Designing a minibinder for a Twortvirinae terminal repeat-encoded protein

The target, a terminal repeat-encoded protein from unclassified Twortvirinae: MISRKDLFNRVDNSINNLTEEEIKHGEKILKKLDKRVKEVAYRGGDLVHFPFFIRPTLGTVKYVVDRLENLGYDVQVHDGDAGYYINIYLNKG

The starting binder, 63 residues long: MSDMERFMLAIQHLEVGRYEDALRIGNRLARDLKRRGDNPPLLRAVLGHTPFTTKRLEAARAQ

A model of the two together, with the target as the first chain:
């Protein structure tokens, strides 16, 4: 009988279809975003604007966005003529 | 102040709702980068910042 933990790991990896390199890159981005969220929140801001100077792979971005949304963040990705960036809208009243 | 530091300052303004300051810095930086023909990845990021920040400014003024 497959464990619940192993089942969840299989489903999670299958849905995302990510390489080890993409997960590793996504974790580095998440570390940077954690620092930026804390800095912006300390300053009383309502937005983290994180530009990419080199376009990351779609898998890396999916990993990052999925993790942020699972943590409850409102996230927007922009990929187009007006550059490539992630916005995190900090939920404040 | 380096070009990267200028862009980070514009982002800091944007992130706290100081949209006019963010646009002033970003637009001047974009003009300087175009003139020098320098750092295309940074110029693209600055140009991406501008329409987003303009939209936020326009929304804020409409309230």
């Amino acid at each position: 009988m497959i464990s619940r933990k192993d089942l969840f790991n299989r489903v999670d990896n299958s849905i995302n279809n990510l390489t080890e390199e993409e997960i590793k890159h996504g974790e580095k981005i998440l570390k940077k975003l954690d620092k930026r969220v804390k800095e912006v929140a300390y300053r009383g801001g309502d937005l983290v604007h994180f530009p990419f100077f080199i376009r990351p792979t779609l898998g890396t971005v999916k990993y990052v966005v999925d993790r942020l949304e699972n943590l409850g963040y409102d996230v927007q990705v922009h990929d187009g003529d007006a550059g490539y960036y992630i916005n995190i809208y900090l939920n404040k009243g | 102040m380096s070009d990267m530091e200028r862009f980070m300052l514009a982002i800091q303004h944007l992130e706290v709702g100081r949209y006019e300051d963010a646009l002033r810095i970003g637009n001047r930086l974009a003009r300087d980068l175009k003139r020098r023909g320098d750092n295309p990845p940074l110029l693209r990021a600055v140009l991406g910042h501008t329409p987003f920040t303009t939209k936020r400014l326009e929304a804020a003024r409409a309230q």

The site centers on a target strand carrying Leu47, Val48, His49 and Pro51. At one end lie Asp46, in a loop, and Arg36 and Arg43, on a helix; at the other is the loop residue Phe53. The binder meets this surface with its first and third helices. All structures and outcomes here are computed rather than measured, with each effect judged by comparing predicted interfaces.

1. What happens when the starting binder takes Gly17 to Arg and Leu42 to Met? Result: Predicted binding is stronger, and this design becomes the current lead. Gly17, in the loop after the first helix, has no lasting contact with the target, whereas arginine lies against target Asp46 and forms a salt bridge with it. Residue 42 rests on target Phe53 before and after. The new charge pair is the likelier cause, though this trial alone cannot separate the replacements.

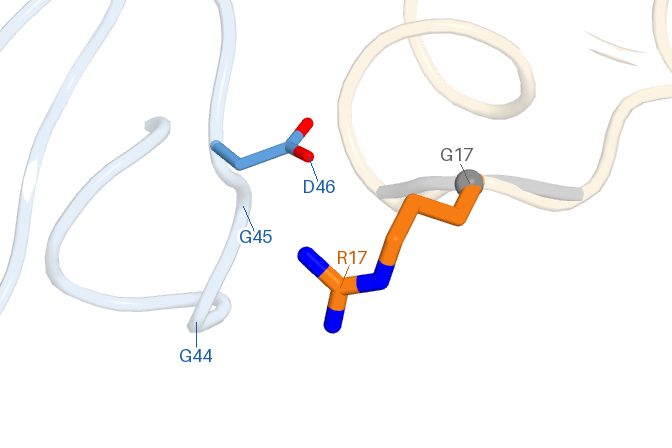
Gly17 to Arg, with the old residue in gray, the new side chain in orange, and target Gly44, Gly45 and Asp46 in blue. Throughout, dashed lines are the polar contacts of just the one model drawn; some don't hold up in repeat predictions, and the text doesn't count them.

2. How does the current lead respond to Arg17 to Glu? Result: Predicted affinity falls sharply, so Arg17 stays. Glutamate still touches target Asp46, but two negative charges now sit where the salt bridge was. Attraction has probably turned into repulsion.

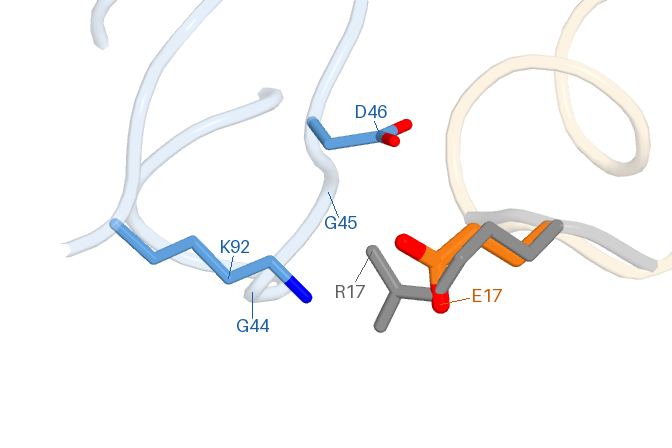
Arg17 to Glu, with target Gly44, Gly45, Asp46 and Lys92.

3. What follows from Glu15 to Gln together with Ala45 to Trp? Result: The pair is computed to be highly unfavorable and is dropped. In the current lead, Glu15 forms salt bridges with target Arg36 and Arg43, lies against Val40, Leu47 and Val48, and hydrogen bonds to the backbone of Asp46 and His49. Binder Ala45 sits against target Phe53. The variant cannot be placed reliably on the target. Losing the charge, crowding Phe53 with a bulky ring, or both could be responsible.

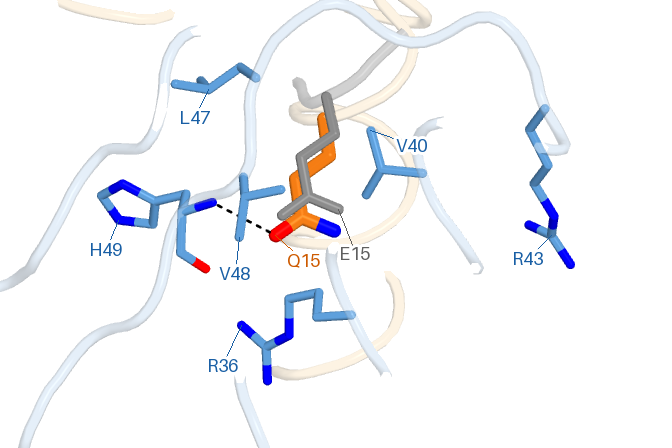
Glu15 to Gln, with target Arg36, Val40, Arg43, Leu47, Val48 and His49.

4. What does Val16 to Asp do? Result: Predicted binding is weaker, and valine is retained. Both side chains contact target Arg43 from the end of the first helix, and aspartate adds a salt bridge. However, the hydrogen bond from the backbone of binder Gln12 to Arg43 disappears. The new charge pair may not repay that loss and the cost of stripping water from aspartate.

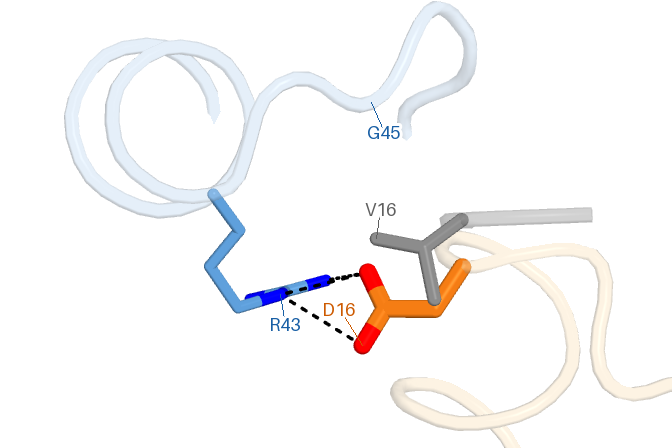
Val16 to Asp, beside target Arg43 and Gly45.

5. How do Gln12 to Leu and Pro41 to Leu fare? Result: Predicted affinity falls steeply, and neither is kept. Gln12 lies along target Arg43 and bonds to it through its backbone, while Pro41, in the third helix, meets target Phe53. No dependable bound arrangement emerges for the variant, so its contacts cannot show which replacement does the damage.

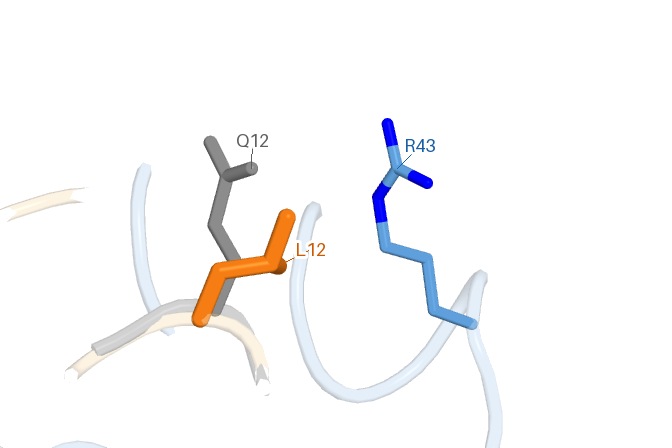
Gln12 to Leu, beside target Arg43.

6. What if Glu15 to Gln is combined with Phe52 to Tyr? Result: Predicted binding is much weaker, leaving the current lead in place. Binder Phe52 normally rests on target Leu47 and Asn87, but this variant's position is uncertain. Tyrosine adds a hydroxyl, and glutamine removes the charge that pairs with the target's arginines. Both variants carrying Gln15 do badly, which points to that charge, although neither tests it alone.

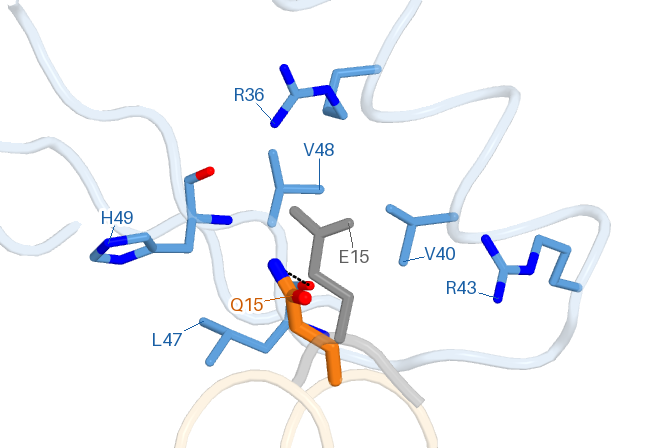
Glu15 to Gln, shown among target Arg36, Val40, Arg43, Leu47, Val48 and His49.

7. What is the effect of Met4 to Leu with Phe7 to Tyr? Result: The combination is computed to be strongly unfavorable and is set aside. Residue 4 still meets target Phe53, and residue 7 still meets target Pro51 and Phe53, so the contacts do not explain the loss. A branched side chain or an added hydroxyl may fit this nonpolar patch poorly.

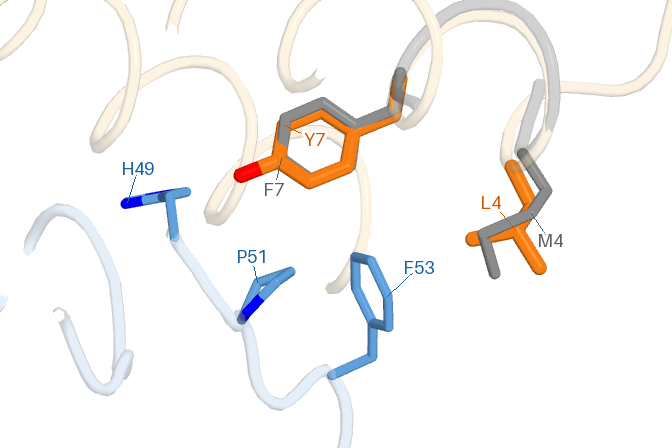
Phe7 to Tyr and Met4 to Leu, with target His49, Pro51 and Phe53.

8. What comes of Met42 to Leu plus Phe52 to Ala? Result: Predicted affinity falls, and the current lead stands. Residue 42 keeps its contact with target Phe53. Alanine at 52 gives up the ring's packing against target Leu47 and Asn87 and only grazes Tyr85. Binder Arg56 now leans on target Leu47, but apparently cannot make up for the missing ring.

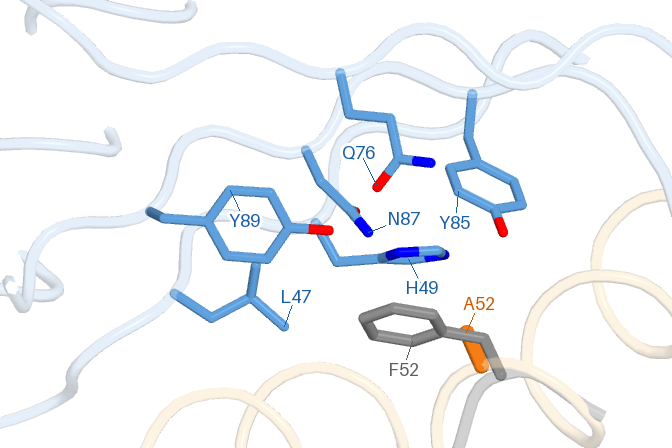
Binder Phe52 to Ala, with target residues including Leu47, Tyr85 and Asn87.

9. How do Phe7 to Met and Ile11 to Gln affect the design? Result: Predicted binding is far weaker, so both are discarded. Met7 loses target Phe53 and scarcely reaches Pro51, while Gln11 keeps target Pro51 but loses His49. Binder Arg44 also ends up near target Arg55, a like charge. Thinner nonpolar packing along the strand is a plausible cause, though each replacement's share is unknown.

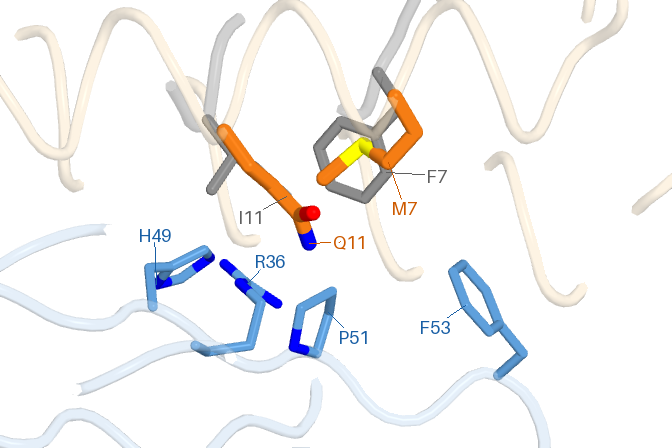
Ile11 to Gln and Phe7 to Met, with target Arg36, His49, Pro51 and Phe53.

10. What happens with Leu14 to Tyr? Result: Predicted affinity falls by a wide margin, and leucine stays. Leu14 nestles against target Leu47 and His49, whereas the tyrosine variant has no trustworthy placement. The space beside the strand may be too tight for a long, rigid ring.

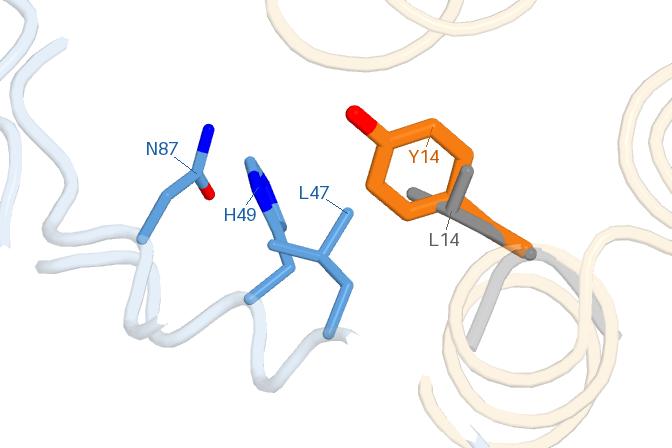
Leu14 to Tyr, with target Leu47, His49 and Asn87.

11. What do Leu33 to Ile and Gly48 to Ala bring? Result: Together they are computed to be very unfavorable, and neither carries forward. Residue 33, in the second helix, has no regular target contact in either form. Binder Gly48 shares a backbone hydrogen bond with target Ala82, which alanine exchanges for simple packing. Binder His49 gains packing and a hydrogen bond with the target's own His49, while binder Gln12 loses its bond to target Arg43. The added methyl may shift the third helix, or isoleucine may disturb the binder's fold.

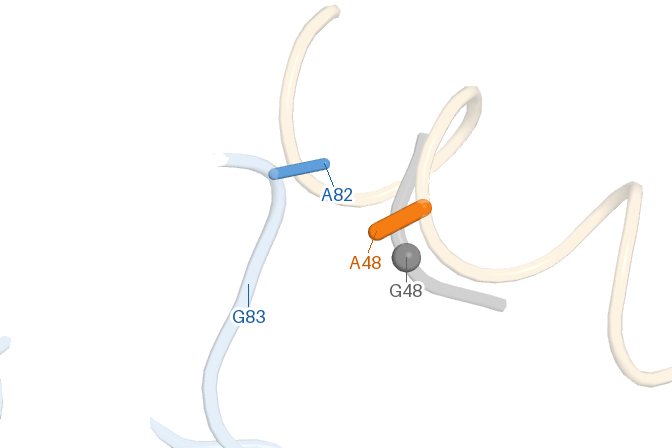
Gly48 to Ala, beside target Ala82 and Gly83.

12. How does Ala45 to Lys fare? Result: Predicted binding is weaker, so alanine remains. Lysine keeps the contact with target Phe53 and adds hydrogen bonds to the backbone of target Phe52 and Ala82. The two His49 residues also pack and bond together, and binder Val16 reaches target Gly45. These gains do not explain the outcome; confining a flexible, charged side chain may cost more than they return.

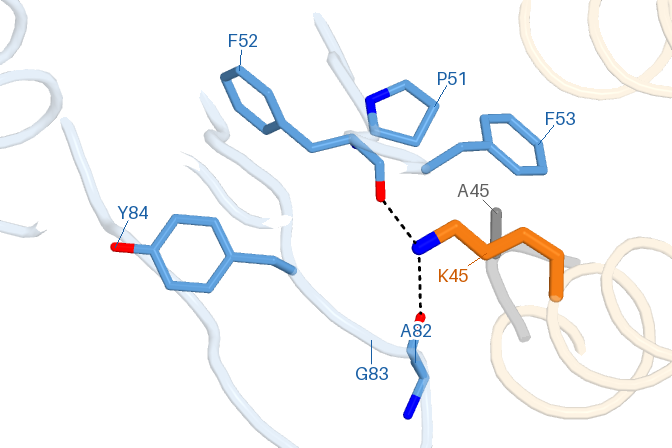
Ala45 to Lys, with target residues including Phe52, Phe53 and Ala82.

13. What if Leu14 to Phe accompanies Arg17 to Ser? Result: There is a large fall in predicted affinity, and the current lead is unchanged. Leu14 contacts target Leu47 and His49, and Arg17 pairs with target Asp46, but the variant's bound structure is too uncertain to read. Serine cannot form the salt bridge, and phenylalanine may crowd the strand, so either could contribute.

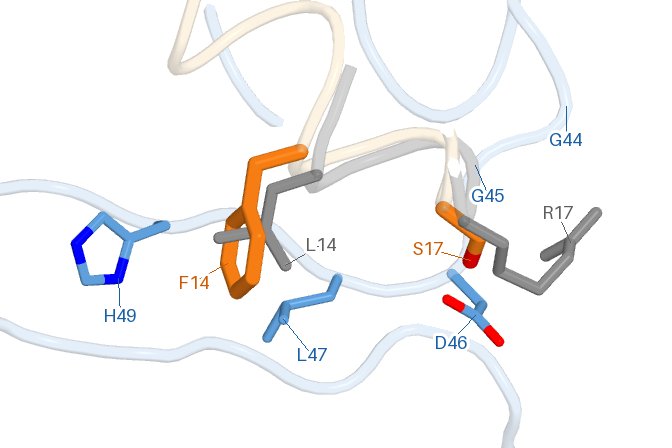
Leu14 to Phe and Arg17 to Ser, with target Gly44, Gly45, Asp46, Leu47 and His49.

14. What is the effect of binder His49 to Phe? Result: Predicted affinity rises, and this design becomes the current lead. Old and new rings alike only brush target His49, so direct contacts offer little explanation. The less polar phenylalanine may help settle the third helix within the binder.

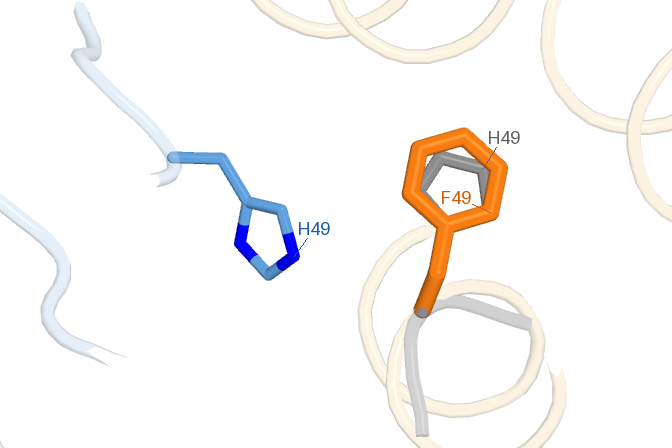
Binder His49 to Phe, beside target His49.

15. What follows from Phe7 to Glu with Leu14 to Met? Result: The pair is computed to be unfavorable and is not adopted. Glu7 makes no sustained target contact, forfeiting the ring's hold on Pro51 and Phe53. Met14 preserves the contacts with target Leu47 and His49, and binder Arg56 gains one with Leu47. The lost ring seems the likelier cause, though it is not tested separately.

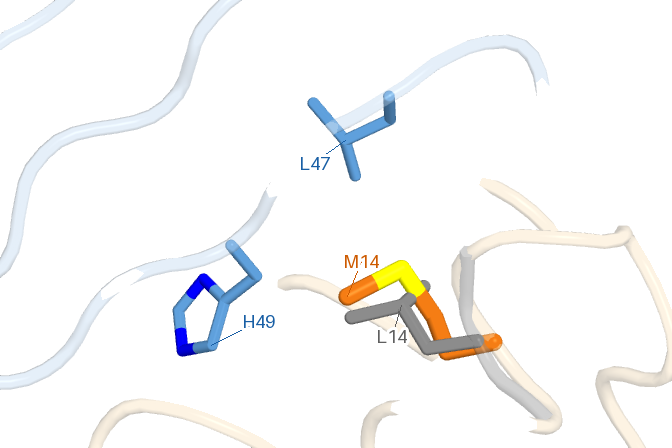
Leu14 to Met, with target Leu47 and His49.

16. What does Met42 to Leu do on its own? Result: Predicted binding is essentially unchanged, and the current lead keeps methionine. Either nonpolar side chain rests on target Phe53. This suggests that Arg17 supplies the gain in trial 1, and that removing the binder's Phe52 ring causes the loss in trial 8.

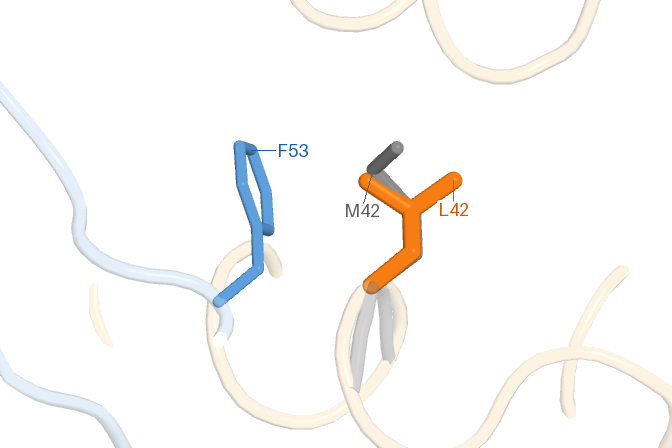
Met42 to Leu, beside target Phe53.

The best design overall carries Gly17 to Arg, Leu42 to Met and His49 to Phe. Its interface is modelled with confidence, and its predicted binding is far stronger than the starting binder's.

Final sequence: MSDMERFMLAIQHLEVRRYEDALRIGNRLARDLKRRGDNPPMLRAVLGFTPFTTKRLEAARAQ

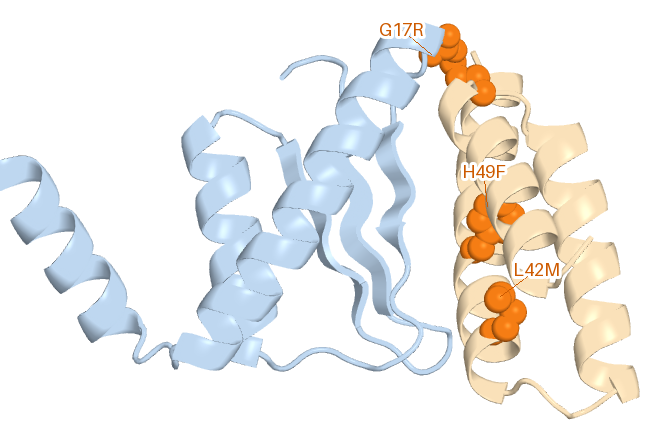
The whole final complex, with the target pale blue, the binder pale orange, and side chains that differ from the start as orange spheres.

At the charged end of the site, the predictions favor complementary partners: binder Glu15 facing target Arg36, and binder Arg17 and Arg56 facing target Asp46. Along the strand they favor nonpolar side chains, with binder Phe7, Ile11, Leu14 and Phe52 covering target Pro51, His49 and Leu47. Binder Met4, Phe7, Pro41, a small Ala45 and either Met or Leu at 42 surround target Phe53, and phenylalanine is preferred to histidine at binder position 49.

In the binder, the predictions argue against an acid at 16 or 17, tyrosine at 14 and lysine at 45. Paired replacements also caution, less directly, against neutralizing Glu15, enlarging Gly48 or removing the rings at 7 and 52. Added polar contacts do not always raise predicted affinity, so each should be weighed against what it displaces.